User: The target is bacterial holo-[acyl-carrier-protein] synthase, with this sequence: MIIGIGVDIVNVSRLKASVERFGDRFLKRVFTARELQDCLGNANQFEKLAARFAAKEAVVKAIGIGLRNGITWQDVEVRNDGMGKPEIHSYGKCKQMLHVLSVSRMHVSLSHDTDTAIAMIVLEKKTY

The starting design is a 64-residue minibinder: DEEEDDEEIFERYLAANDEGDDLLDAIALPLIVGLSPEQKAELKKMTPEQVRAFFIRAYYERFQ

Folding the sequences together gives this model.
Amino acid sequence: MIIGIGVDIVNVSRLKASVERFGDRFLKRVFTARELQDCLGNANQFEKLAARFAAKEAVVKAIGIGLRNGITWQDVEVRNDGMGKPEIHSYGKCKQMLHVLSVSRMHVSLSHDTDTAIAMIVLEKKTY
Amino acid sequence: DEEEDDEEIFERYLAANDEGDDLLDAIALPLIVGLSPEQKAELKKMTPEQVRAFFIRAYYERFQ
Repeated sequence: MIIGIGVDIVNVSRLKASVERFGDRFLKRVFTARELQDCLGNANQFEKLAARFAAKEAVVKAIGIGLRNGITWQDVEVRNDGMGKPEIHSYGKCKQMLHVLSVSRMHVSLSHDTDTAIAMIVLEKKTY
Repeated sequence: DEEEDDEEIFERYLAANDEGDDLLDAIALPLIVGLSPEQKAELKKMTPEQVRAFFIRAYYERFQ
């Protein structure tokens, strides 16, 4: 049963401007060390970061996460599996919230074009 | 200039007299970058508490 859907669009140029303006104050507040290692230094680094940020924002929308829950943006980590397919790993308070909501699967799809990155999240709970 | 305005707004945001929130602190940065020059000028006239209230409202408008 689908219990939540989130979609988010991130402007790549604005993400890039945020990195240029604030550097590690932005990057390290949003991205895990693994995400930064996977993205920085690549030709498409800002598109990759923007897609991951869109995924994190889409998770927040799908759950309806409020402020002061102890959740951080790093609690949602985007990885690629052995086939290069994106997947979401959750940590900390976000993982606890997903467990309380009985989320059994989280599906993600990422896309980008020119100056736009998009992520879609579908939350499922197991039905009996 | 734009860079100085953005830093001033963020410093004012951080100076608010309340408990921080990791989600809000992080997204305040790209939100500041995306503001119009008129919006930045308005925020520069606000108290730290008013600036933080602006970003709290922006968070819920975006994610609720």

What is the site like?

Reply: It is largely helical, with hydrophobic target residues such as F22, F26, F53, L67 and W73 among the arginines R14, R21, R25, R29 and R68. All structures and binding effects here are computed, not measured.

User: Each candidate alters the reference, the best binder so far. Does V33→P strengthen binding?

Reply: No, predicted binding gets far weaker. V33, in binder helix 2, rests against target A17, S18 and F22. With proline, no reliable bound arrangement emerges, perhaps because it lacks the backbone NH that a helix needs.

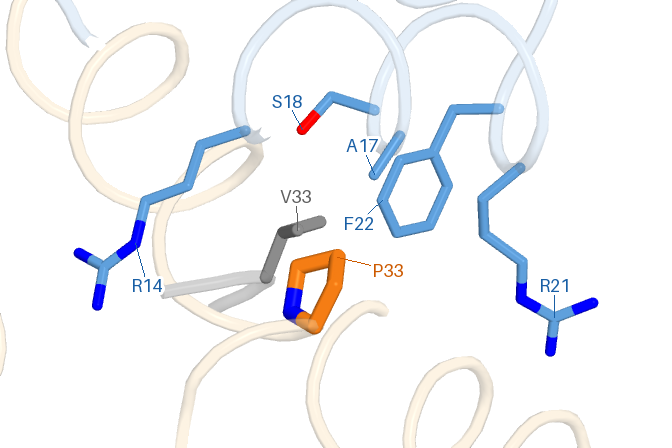
V33→P, old side chain gray and new orange, with target A17, S18 and F22 in blue. Each close-up shows one of several predicted models, with close polar atoms joined by dashes; the text counts only contacts that most of the models share.

User: What verdict would you give N17→R?

Reply: Unfavourable; modelled binding drops sharply. Neither side chain at this loop position holds a target contact. Nearby, binder E19 and D21 lose their links to target L67 and R68, suggesting an indirect effect through the loop.

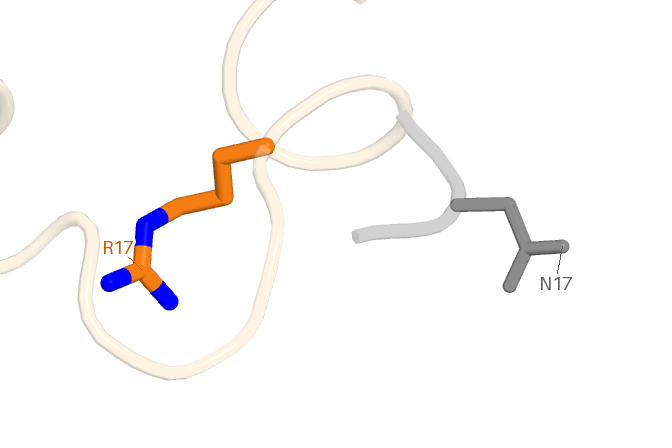
N17→R, with the old binder laid onto the new pose.

User: Estimate whether L23→M improves, impairs or maintains binding.

Reply: It is expected to impair binding severely. In helix 2, L23 nestles against target I71, T72 and W73, its backbone hydrogen-bonding to W73. The candidate has no dependable pose, so this spot may need leucine's branched shape.

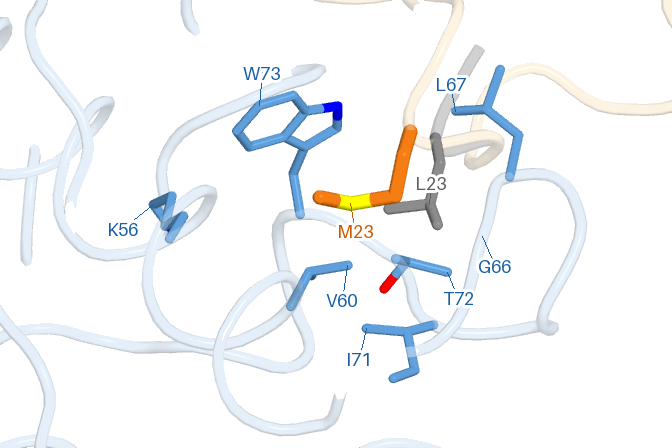
L23→M beside target I71, T72 and W73.

User: Does P30→F strengthen binding?

Reply: No, predicted binding stays about the same. P30 in helix 2 touches target F26 and F53. Phenylalanine also reaches V10, R14 and L15, and its backbone bonds to S18. Losses elsewhere, including binder F10 against target F22, may offset this.

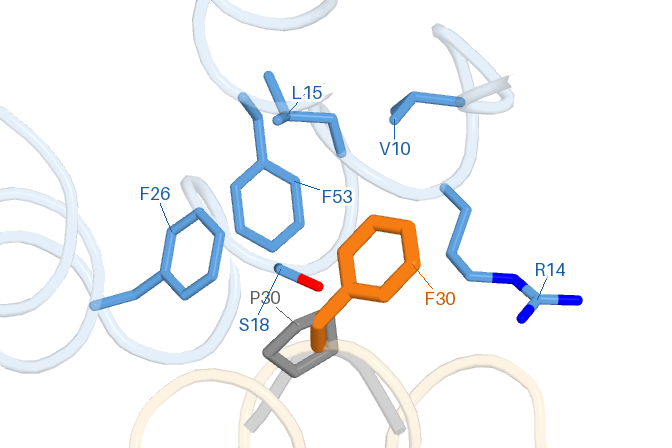
P30→F among target V10, R14, L15, F26 and F53.

User: What is your verdict on Y59→M?

Reply: Unfavourable; computed binding falls steeply. Y59 in helix 4 lies against target G66 and L67 and hydrogen-bonds to the I65 backbone. Methionine only grazes L67, probably a poor substitute for the ring and hydroxyl along this target loop.

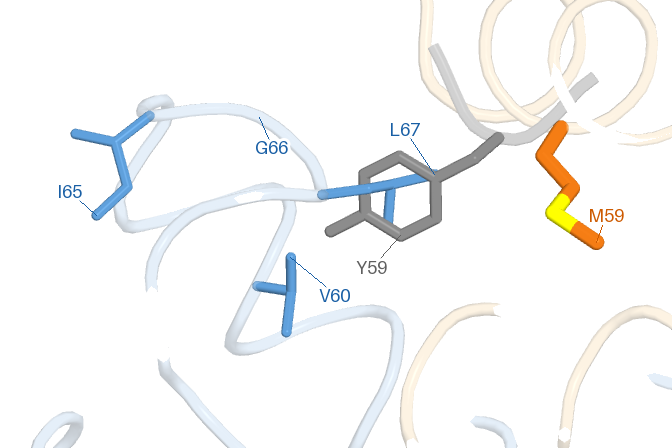
Y59→M beside target I65, G66 and L67.

User: Estimate the effect of E2→R, D22→T and P30→V together.

Reply: They are predicted to impair binding. In helix 1, R2 puts positive charge near target R21. In helix 2, T22 loosens the contact with target T72, while V30 keeps target F26 and F53 and adds R14. Repulsion may contribute, but no change is isolated.

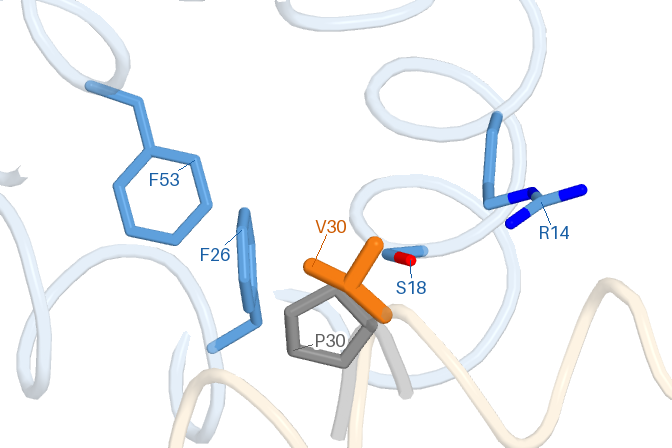
P30→V with target R14, F26 and F53.

User: Do E19→F, D21→P and P30→T strengthen binding?

Reply: No, modelled binding gets much weaker. The binder loop loses E19's salt bridge to target R68, along with D21's hold on target L67 and the R68 backbone. T30 keeps proline's partners, so the loop is a plausible but unproven cause.

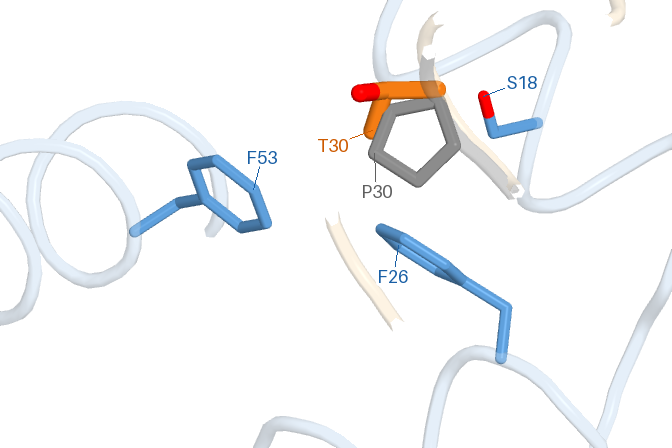
P30→T with target S18, F26 and F53.

User: How would you judge D21→E, A26→R and R62→H?

Reply: Unfavourable; predicted binding goes far down, with no credible pose. In the reference, D21 holds target L67 and R68, A26 meets target R29 and W73, and R62 in helix 4 pairs with target D8 and E57. Crowding by the new arginine or lost charge pairing could each matter.

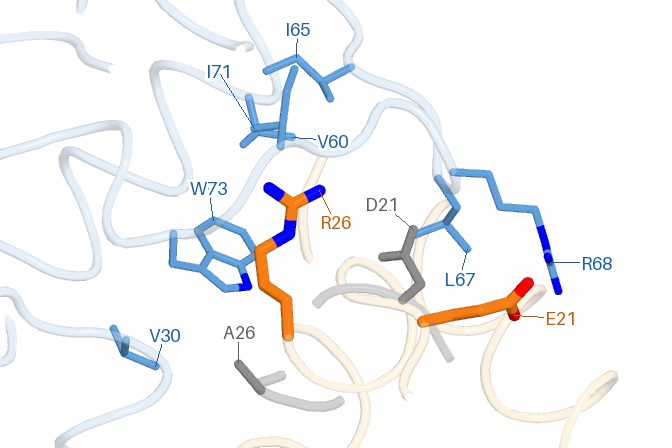
A26→R and D21→E laid onto the earlier pose, near target L67, R68 and W73.

User: Would I27→S improve, impair or maintain binding?

Reply: It is expected to impair binding greatly. I27 in helix 2 sits against target F53 and W73, and the candidate cannot be placed with confidence. Small, polar serine probably leaves those rings uncovered.

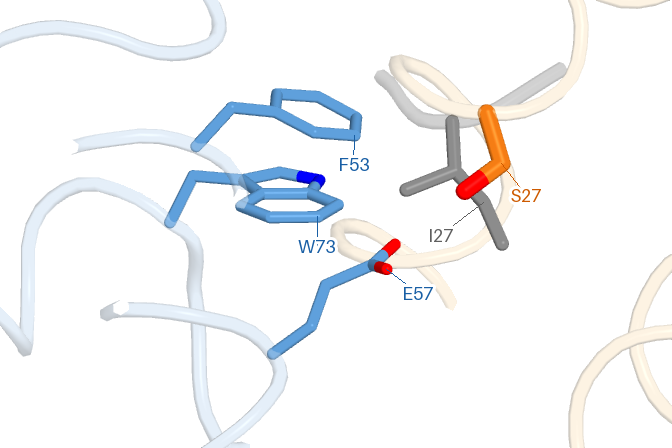
I27→S beside target F53, E57 and W73.

User: Do I27→M, R62→K and Q64→L strengthen binding?

Reply: No, computed binding is about level. M27 gives up target F53 and only brushes W73. K62 preserves the salt bridges to target D8 and E57 and adds contact with K61, while terminal L64 settles against target G64. Gains and losses may cancel.

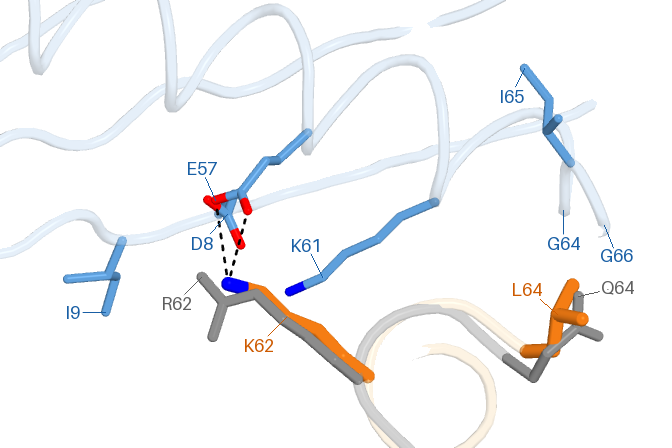
R62→K and Q64→L near target D8, E57, K61 and G64.

User: What verdict would you give E7→L, P30→E and Y59→L?

Reply: Unfavourable; predicted binding falls heavily, leaving no trustworthy pose. The changes remove the helix 1 charge that pairs with target R25, put an acid where proline meets target F26 and F53, and take away the tyrosine bonded to target I65. Any could contribute.

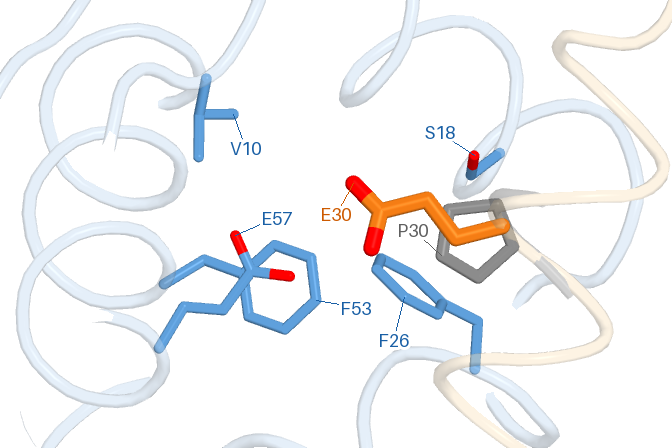
P30→E laid onto the earlier pose, near target F26, F53 and E57.

User: Estimate what L29→M does to binding.

Reply: It is predicted to improve binding, and this candidate replaces the starting design as the reference. L29 in helix 2 contacts target F22 and F26. Methionine keeps both and reaches R25, perhaps through its longer, flexible chain. Binder R52 also no longer sits close to the like-charged target R68.

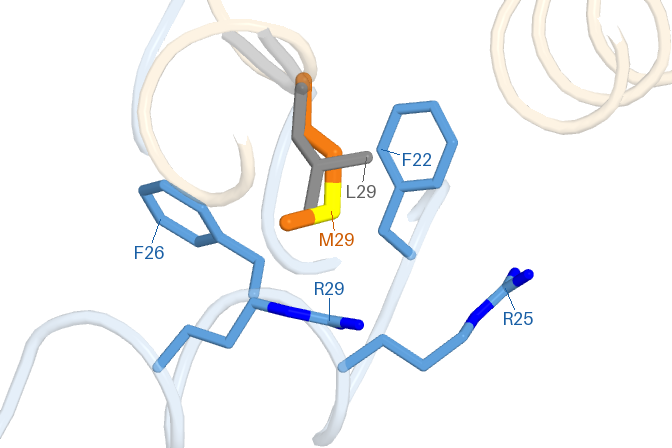
L29→M with target F22, R25 and F26.

User: Does P30→Y strengthen binding?

Reply: No, modelled binding hardly moves. Tyrosine keeps target F53, trades F26 for V10, R14 and L15, and hydrogen-bonds to the N11 backbone. Binder D21 meanwhile releases target L67 and R68, possibly cancelling the gain.

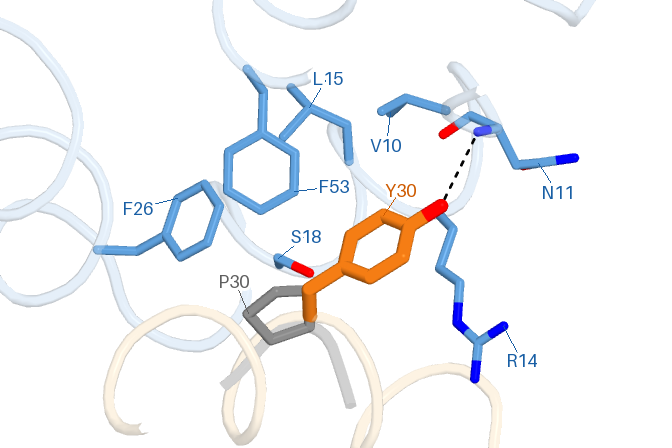
P30→Y among target V10, N11, R14, L15 and F53.

User: What is your verdict on D6→V?

Reply: Unfavourable; computed binding goes down a long way. D6 in helix 1 forms a salt bridge with target R21, whereas valine touches target F22 instead. Binder I27 also loses target F53. The new hydrophobic contact apparently cannot replace the charge pair.

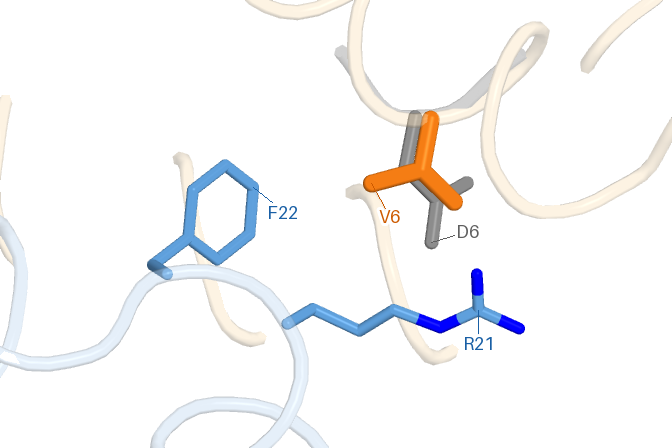
D6→V beside target R21 and F22.

User: Estimate whether E3→A improves, impairs or maintains binding.

Reply: It likely maintains predicted binding, so the reference stays. Both side chains lean on target R21 from helix 1, suggesting that this charge is dispensable.

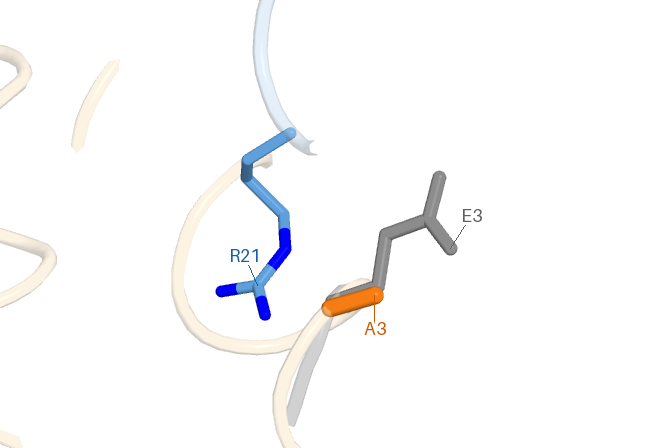
E3→A beside target R21.

User: Do E3→A, A26→G and P30→F strengthen binding?

Reply: Yes, predicted binding strengthens, making this the reference. A3 still meets target R21, G26 only skims target R29 and its surroundings, and F30 exchanges target F26 for V10, R14 and L15 while keeping F53. Binder D22 gains a salt bridge to target R29 and a backbone bond to W73. Glycine may let helix 2 settle around the larger ring, but it is never tried alone, so the credit belongs to the combination.

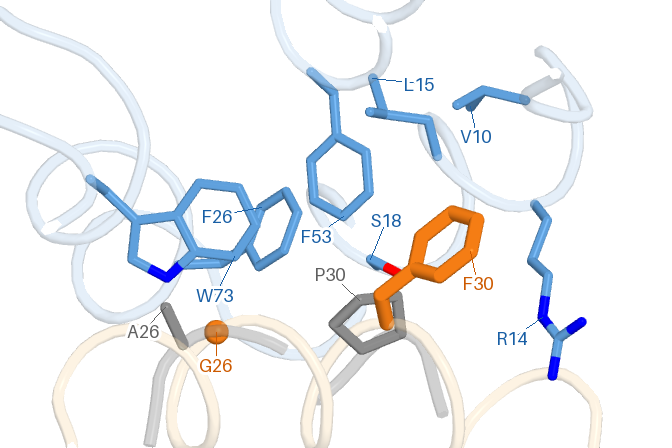
P30→F and A26→G with target V10, R14, L15, F53 and W73.

User: Which design is best overall?

Reply: The one carrying E3→A, A26→G, L29→M and P30→F. It is predicted to bind better than the start, with a confidently modelled interface: DEAEDDEEIFERYLAANDEGDDLLDGIAMFLIVGLSPEQKAELKKMTPEQVRAFFIRAYYERFQ

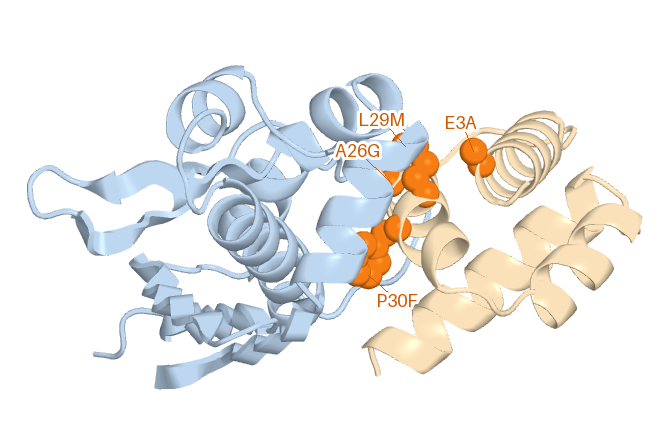
The final complex, target pale blue and binder pale orange, with side chains that differ from the start as orange spheres.

User: What does this target want from a binder?

Reply: The predictions favour a hydrophobic face on binder helix 2: leucine at 23 and isoleucine at 27 by target W73, methionine at 29 across target F22, R25 and F26, and valine at 33. An aromatic ring at 30 is neutral alone, with a gain seen only alongside G26 and A3. Around this core, they favour binder Y59 against target L67, an acid at 6 for target R21, and an acidic loop by target R68.

They argue against proline at 33, methionine at 23 or 59, serine at 27, valine at 6 and arginine at 17, although that last position makes no lasting contact with the target.